The binder covered a patch on the FMN reductase (NADH) NtaB, from Pseudomonadota, where a loop and a short stretch of helix lay beside strands. The patch mixed nonpolar side chains, including leucine, phenylalanine and proline, with arginines and exposed backbone groups.

The target sequence was: MHAATPSAIDRRQLRDVFGTYITGVAVITTLDAEGRPCGVTANSFSSVSLDPPLVLWSQALNARSFPAFSRHERFVVNVLAKHQRELSQRFATPGADKFAGVDCRPGLGGLPILADCCAHFECRKVTTWPGGDHAVFLGLIERFERSAAEGLAFGGGRYLVTRAHAEAAGAPG

The starting design, a minibinder of 65 residues, was: SEDEEFEEWAQLHVEIIEHFRRKAEEYRKAGNPEKAKFYAMLEKAVKESLAQMREEYRERKARQQ

Predicted starting complex, target first:
């Protein structure tokens, strides 16, 4: 048996297989060294712990905003609502002025909190781990809020909406 | 210009390489070899990413003349 080498793995196929895992969608926000807002769409957000209250997400090392997220002590996870597909696309696309016309307010440390999301988590970055061609950011939640909005989903390379699964009829308690 | 935009992006990565190097040293001096190892690995990974970014840029510009 031979362990797979990097050249033996089809990266396009691997990405397609990763895509079978349905996720929510978030825009992660912070500030750059000049105090300007930065943001990037991510579907790598995950809860980690309730006590202490921890989350994580990962970012490609060659991302335009990677320097900002690497240096700043804080980030906000803005969990997108089902009507916010266009906002997701905006923060997934390279561009000079992602925040033009975007409704947001300052949170802890002045970081942007995006309006109308289904939730946000204001986090202090507590460590960064190497993750191959990505870095993994661990955050301690300092403040969070939830709205009544339903979340946006992503899988198979597509934006999705969700519906609650039907309850099993007649099942004993 | 495109060249100026690329060099600004590359310079930010140089600064992050230095940031990670300093964090690795700080944790080493503080007696935390596990975190020092994390940041040393990050420093190396960003160096490799930057080298690849520069090579890809040169190749693209060479095709454009």
């Amino acid at each position: 048996m031979h362990a797979a080498t990097p050249s033996a793995i089809d990266r396009r196929q691997l990405r397609d297989v990763f895509g079978t895992y349905i996720t929510g969608v978030a825009v992660i926000t912070t500030l750059d060294a000049e105090g300007r807002p930065c943001g990037v769409t991510a579907n790598s957000f995950s809860s980690v712990s309730l006590d202490p209250p921890l989350v994580l997400w990962s970012q490609a090392l060659n991302a335009r905003s990677f320097p900002a997220f690497s240096r700043h002590e804080r980030f906000v996870v803005n969990v997108l609502a089902k009507h916010q597909r266009e906002l997701s696309q905006r923060f997934a696309t390279p561009g000079a002025d992602k925040f033009a016309g975007v409704d947001c307010r300052p949170g802890l440390g002045g970081l942007p909190i995006l309006a109308d999301c289904c939730a946000h988590f204001e986090c202090r970055k507590v460590t960064t781990w190497p993750g191959g061609d990505h870095a993994v950011f661990l955050g301690l939640i300092e403040r969070f809020e939830r709205s009544a909005a339903e979340g946006l989903a992503f899988g198979g390379g597509r934006y999705l909406v969700t519906r609650a699964h039907a309850e099993a009829a007649g099942a004993p308690g | 210009s495109e060249d100026e935009e690329f060099e600004e992006w590359a310079q930010l990565h140089v600064e992050i390489i230095e940031h990670f190097r300093r964090k690795a040293e700080e944790y080493r001096k503080a007696g935390n070899p596990e975190k020092a190892k994390f940041y040393a690995m990050l420093e190396k990974a960003v160096k490799e990413s930057l080298a690849q970014m520069r090579e890809e840029y040169r190749e693209r510009k060479a095709r454009q003349q």

All structures and outcomes described here came from computer prediction, and none was measured in a laboratory.

Two binder helices formed the interface. From the first, W9, L12, H13, I16 and F20 lay along the target's loop and helix between L61 and R71. From the second, F38, Y39, M41 and L42 covered the target strand from T128 to P130, while V46, S49 and M53 reached the target's F66, L61 and N62, respectively. Every variant was made from the best design so far and compared with it, and changed positions always refer to the binder.

Changing E to R at position 15 was expected to hurt. The glutamate, in the first helix, had only grazed the target's R71, and with arginine the binder could not be placed reliably. A positive charge brought near another may have caused repulsion.

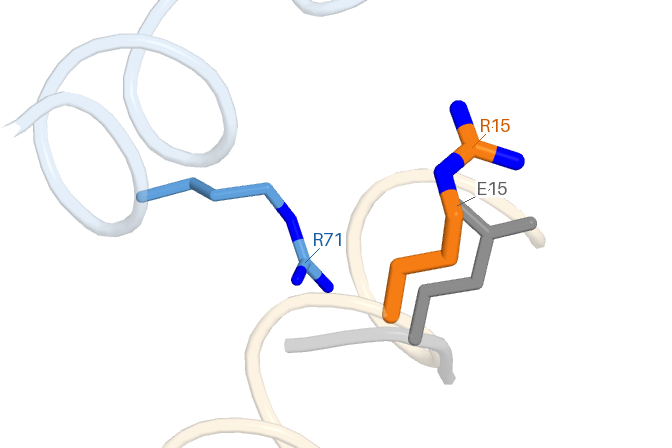
E to R at position 15, overlaid on the earlier pose near target R71, with the old side chain gray, the new one orange and the target blue. Here and below, any dashes link polar atoms that lie close in one sampled model; the text goes by what most predictions agree on, which may be fewer bonds.

For W to Y at position 9, the predicted effect was negative. The tryptophan had rested against the target's N62 and R64, and the variant had no dependable binding arrangement. Tyrosine kept an aromatic ring but added a hydroxyl at its tip, which perhaps suited this site poorly.

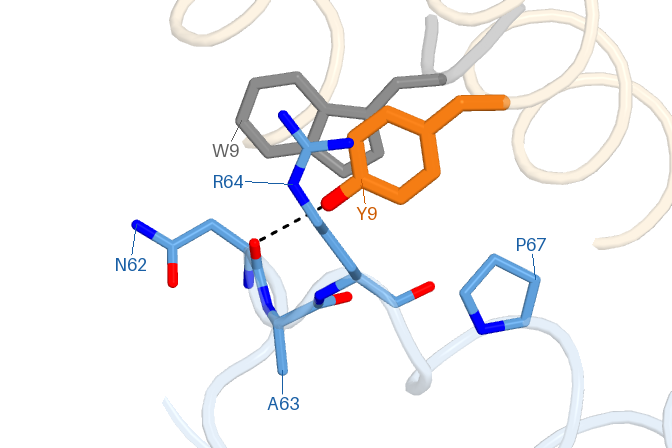
W to Y at position 9, beside target N62, A63, R64 and P67.

A to V at position 45 was predicted to be damaging. This alanine in the second helix had lightly touched the target's L61 and G132, and valine left the binder's placement uncertain. Valine branches close to the backbone and favors helices less than alanine, so its shape may have been awkward here.

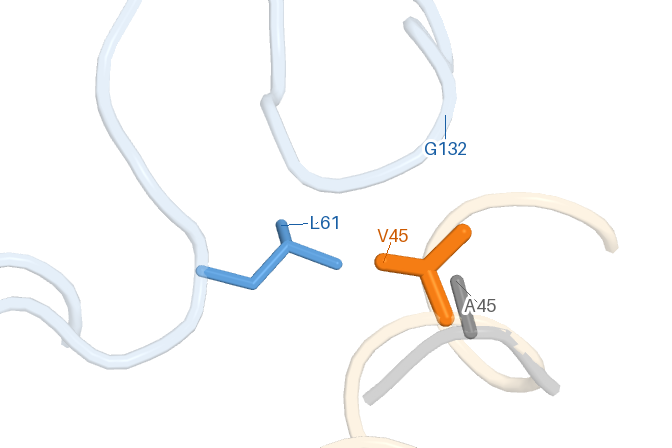
A to V at position 45, overlaid on the earlier pose near target L61 and G132.

The change of E to D at position 5 was predicted to be tolerated, without a gain, and was not kept. Both side chains merely brushed the target's R64. Shortening this first-helix residue while preserving its charge apparently mattered little at the edge of the interface.

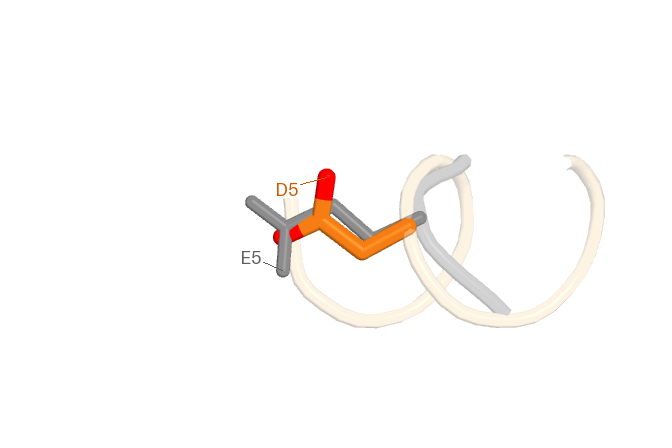
E to D at position 5, with no target residue close enough to be drawn.

I to T at position 16 was expected to help greatly, and this variant became the best design so far. Isoleucine had lain against the target's P67, S70 and R71, whereas threonine met its F66. The binder's H19 also gained a hydrogen bond to the backbone of target S70 and a contact with R71. The smaller side chain probably let the first helix settle differently against the target helix, so that the benefit spread beyond the changed residue.

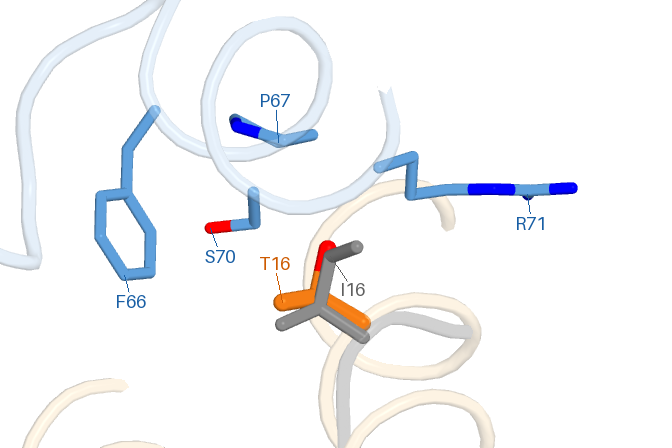
I to T at position 16, among target F66, P67, S70 and R71.

A variant combining T to K at position 16, F to Y at position 38 and V to I at position 46 had a strongly negative predicted effect. The binder's T16 and V46 had both contacted target F66, and its F38 had covered target W129 and P130. No reliable complex emerged. A long, charged lysine beside F66 was a plausible cause, but the three changes could not be separated.

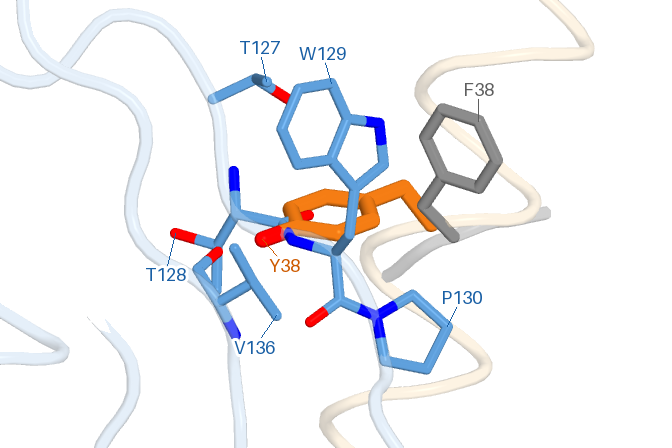
F to Y at position 38, overlaid on the earlier pose near target T127 to P130 and V136.

Together, W to D at position 9, K to T at position 35 and V to F at position 46 were predicted to be very damaging. The old residues had supplied, in turn, packing against target N62 and R64, a hydrogen bond to the backbone of target V126, and contact with target F66. The variant's position on the target was unresolved. Loss of a ring, loss of lysine's reach or crowding by phenylalanine could each have contributed.

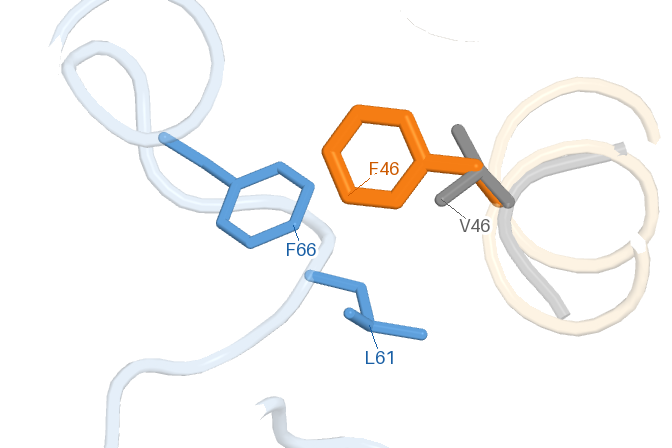
V to F at position 46, overlaid on the earlier pose beside target L61 and F66.

E to D at position 15, K to T at position 35 and S to Y at position 49 were jointly expected to hurt badly. Beforehand, these residues had skimmed target R71, bonded to the backbone of target V126 and touched target L61. Afterward there was no trustworthy pose. The change at position 35 was shared with the previous variant but was never made alone, and the bulky tyrosine was also a reasonable suspect.

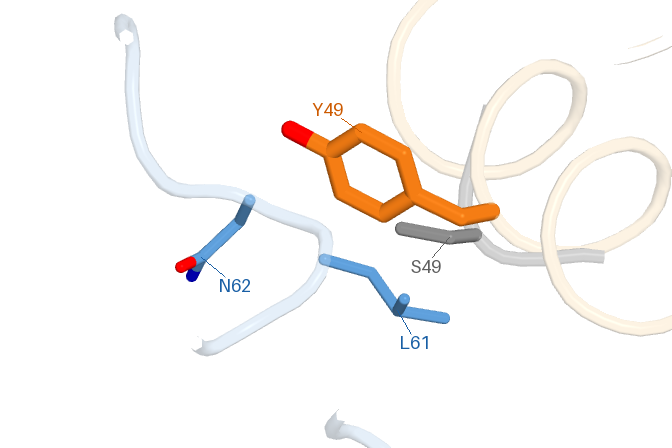
S to Y at position 49, beside target L61 and N62.

For F to Y at position 38, M to L at position 41 and L to A at position 42, the combined predicted effect was strongly negative. All three original residues had met the target's P130, with the binder's L42 also spanning target T128 and W129. The variant could not be positioned with confidence. Alanine may have left a gap over the strand, although its share of the effect was unknown.

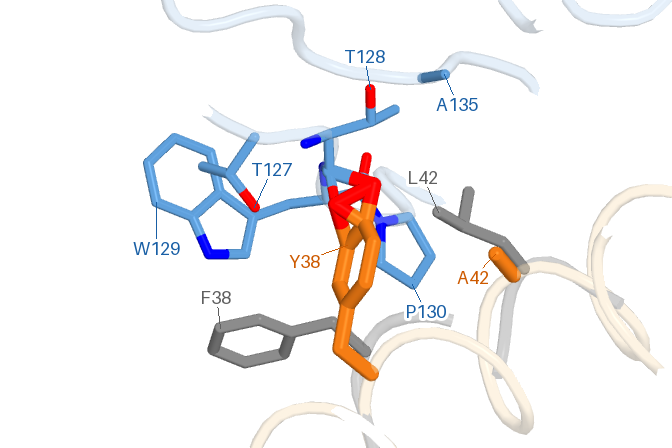
F to Y at position 38 and L to A at position 42, against target T127 to P130 and A135.

The combination of V to I at position 14, T to I at position 16 and M to G at position 41 was predicted to be highly damaging. The binder's V14 had made no consistent target contact, while T16 had met target F66 and M41 target P130. The new complex was poorly defined. Undoing the favorable threonine change probably contributed, and glycine, with its flexible backbone, may also have weakened the second helix.

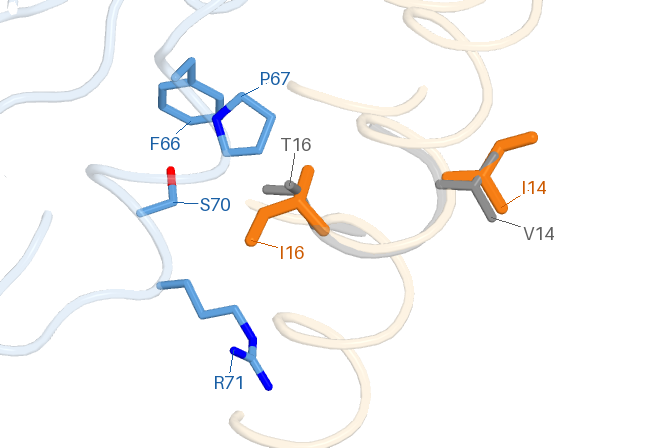
T to I at position 16 and V to I at position 14, with target F66, P67, S70 and R71.

L to K at position 42 was expected to hurt severely. Leucine had lain across the target's T128, W129 and P130, and with lysine no convincing placement remained. Burying a charged group costs favorable interactions with water, which likely made lysine a poor substitute at this packed site.

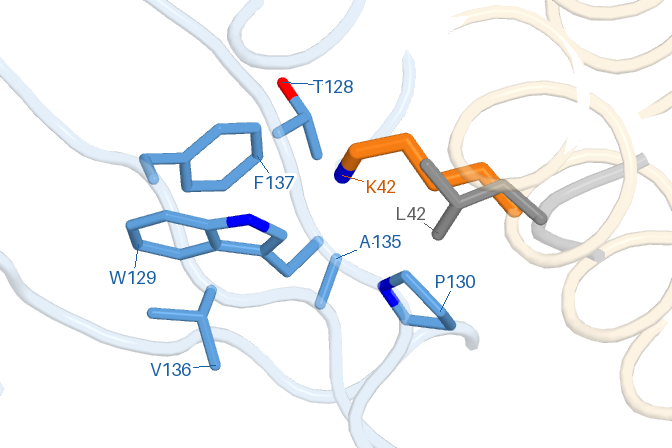
L to K at position 42, overlaid on the earlier pose near target T128 to P130 and A135 to F137.

S to V at position 49 was predicted to be advantageous and was carried forward alongside T16. Serine had contacted only the target's L61, while valine reached both L61 and N62. Its two methyl groups presumably filled the space against the loop more completely. Valine had been unfavorable one helical turn away, at position 45, so its value evidently depended on its surroundings.

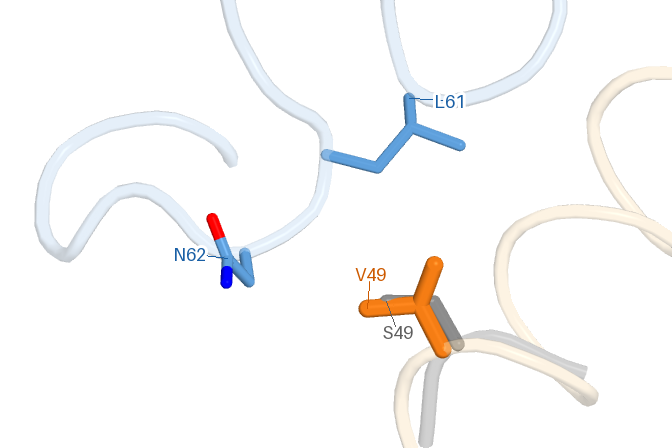
S to V at position 49, beside target L61 and N62.

With M to D at position 41, V to M at position 46 and M to T at position 53, the predicted effect was sharply negative. The replaced side chains had touched the target at P130, at L61 and F66, and at N62, respectively, and the variant lacked a credible pose. Packing along much of the second helix was altered at once, so no single change could be blamed.

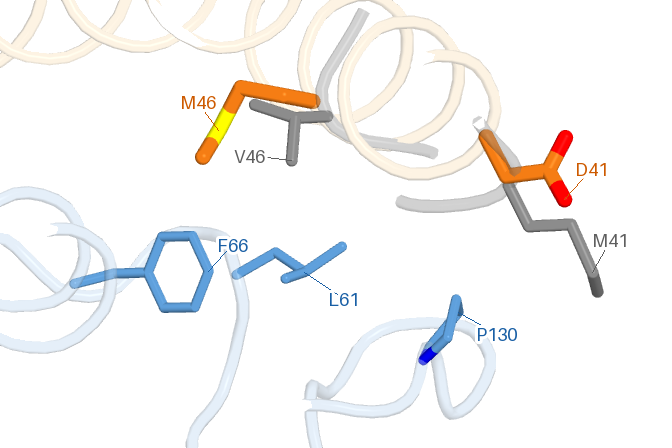
V to M at position 46 and M to D at position 41, with target L61, F66 and P130.

Changing L to E at position 12 was expected to hurt. Glutamate still lay against the target's P67, as leucine had, but the binder's T16 lost its contact with target F66. A charged side chain was probably a poorer partner for the nonpolar proline ring and may have shifted the neighboring turn of helix.

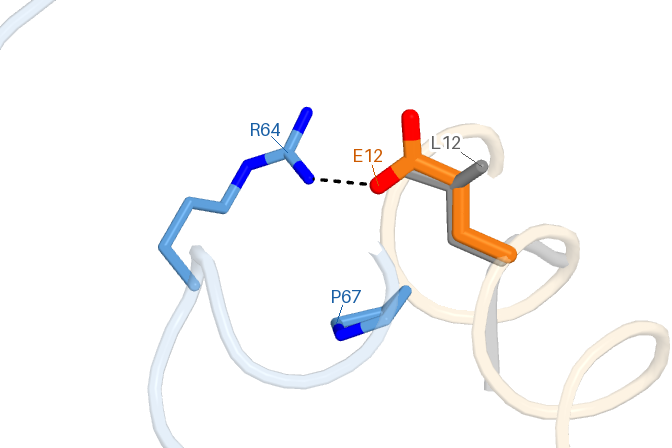
L to E at position 12, near target R64 and P67.

F to Y at position 20, M to Q at position 41 and A to D at position 45 were together expected to help, and all three entered the best design so far. Tyrosine retained the contacts with target F66 and S70, and glutamine retained the one with target P130. Aspartate grazed target L61 and G132, as alanine had, and now P130 too. These nearly unchanged contacts did not explain the gain. More polar side chains may have suited partly exposed sites, but none could be credited individually.

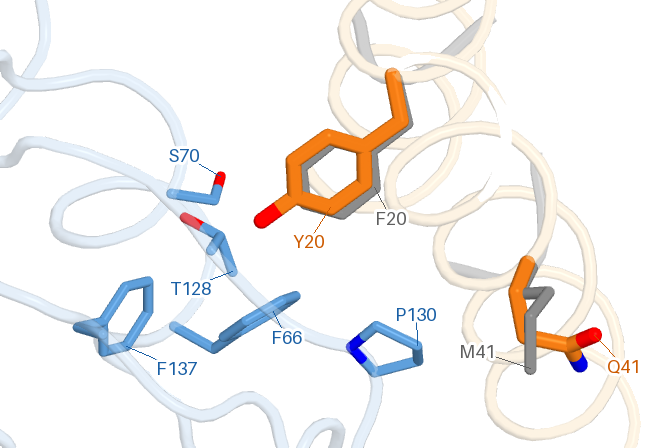
F to Y at position 20 and M to Q at position 41, with target F66, S70, T128, P130 and F137.

W to F at position 9 had a neutral predicted effect, and tryptophan stayed. Phenylalanine kept the contact with target R64 and exchanged target N62 for A63. Since this smaller ring was acceptable, the earlier difficulty with tyrosine more likely arose from its hydroxyl than from its ring size.

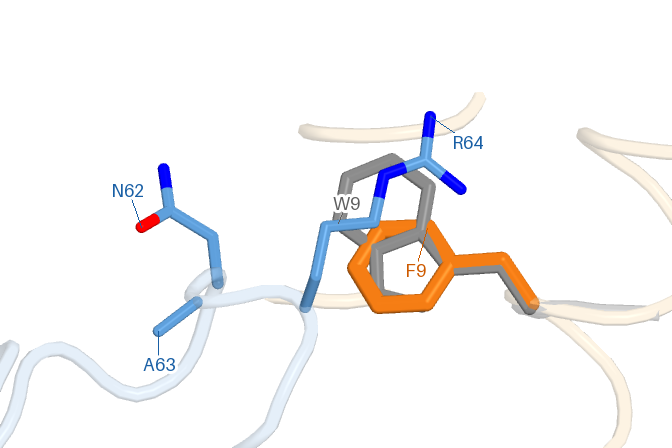
W to F at position 9, beside target N62, A63 and R64.

F to G at position 38 was predicted to be tolerated but no better, and was not adopted. Packing against the target's W129 and P130 dwindled to a faint touch on P130, and the binder's H19 lost a hydrogen bond to target R71. Meanwhile, the binder's Y20 and Y39 gained hydrogen bonds to target S70 and T127, respectively. These new bonds may have offset the missing ring.

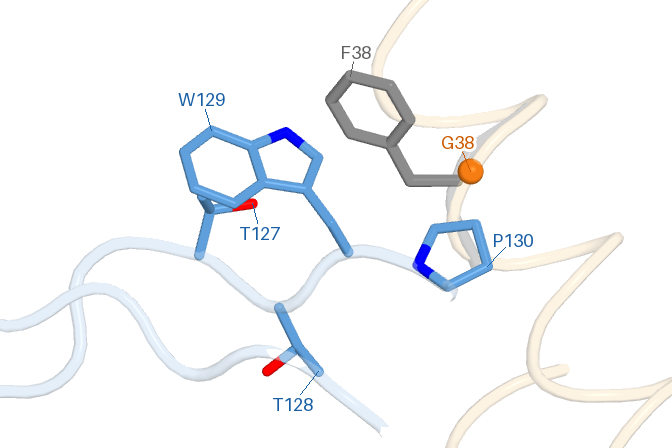
F to G at position 38, against target T127, T128, W129 and P130.

For H to N at position 13, the predicted effect was strongly negative. Histidine had formed a hydrogen bond to the backbone of target L61 and rested on target P67, whereas asparagine only skimmed L61, F66 and P67. In addition, the binder's T16 lost target F66, and its H19 lost hydrogen bonds to target S70 and R71. Asparagine can form hydrogen bonds too, but it seemingly lacked the reach or shape to hold the first helix in place.

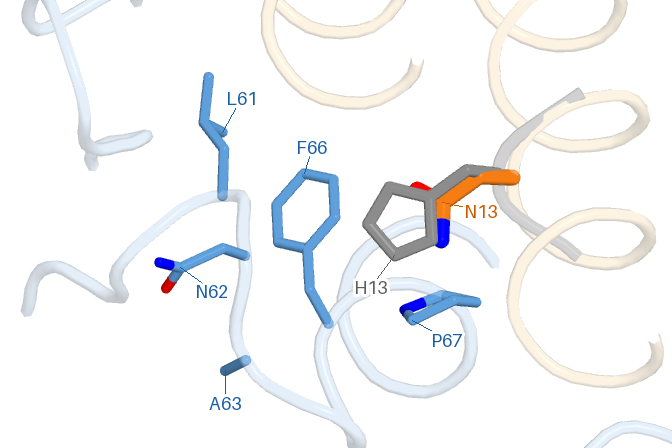
H to N at position 13, among target L61, N62, A63, F66 and P67.

L to K at position 42, now made in the design carrying Y20, Q41, D45 and V49, was predicted to be very damaging. Leucine's contacts with target T128, W129 and P130 again gave way to an uncertain placement. The nearby binder aspartate at position 45 apparently did not make a positive charge acceptable here.

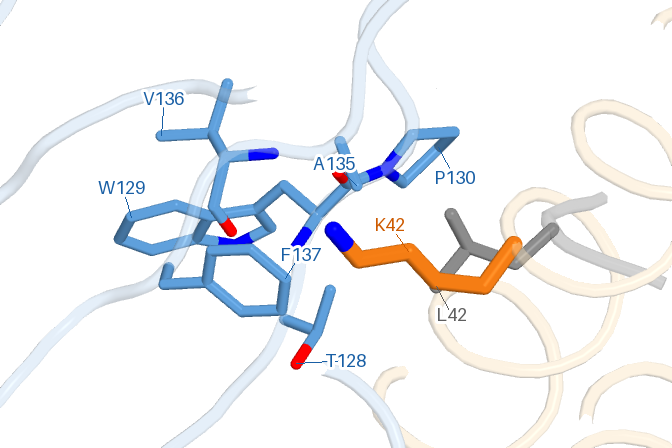
L to K at position 42, overlaid on the earlier pose beside target T128 to P130 and A135 to F137.

The best design overall carried I to T at position 16, F to Y at position 20, M to Q at position 41, A to D at position 45 and S to V at position 49. Their combined predicted effect relative to the start was strongly positive, and the interface was modelled with confidence.

Its sequence was: SEDEEFEEWAQLHVETIEHYRRKAEEYRKAGNPEKAKFYAQLEKDVKEVLAQMREEYRERKARQQ

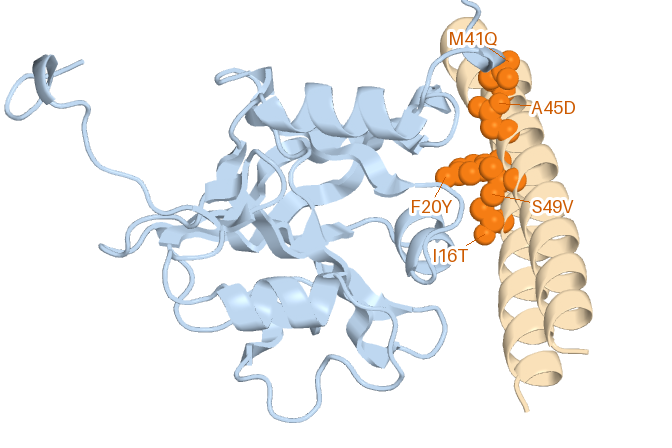
The whole final complex, with the target pale blue, the binder pale orange and the side chains that differ from the start as orange spheres.

Along the binder's first helix, the predictions favored histidine at position 13, bonded to the backbone of target L61, and threonine in place of isoleucine at position 16, against target F66. With these present, the binder's H19 could bond to target S70 and R71. They also favored tryptophan or phenylalanine at position 9 and leucine at position 12, and disfavored tyrosine at 9, glutamate at 12, asparagine at 13 and arginine at 15.

Along the second helix, the predictions favored leucine at position 42 over the target strand and valine at position 49 against the target loop, while the ring at position 38 was dispensable. The binder's Q41 and D45 were supported only as a set with Y20, and its K35 and V46 were replaced only in unfavorable combinations, which made keeping them the cautious choice. Overall, the predictions favored compact packing supported by hydrogen bonds to the target's backbone, with charge kept away from the two leucine sites that covered its prolines.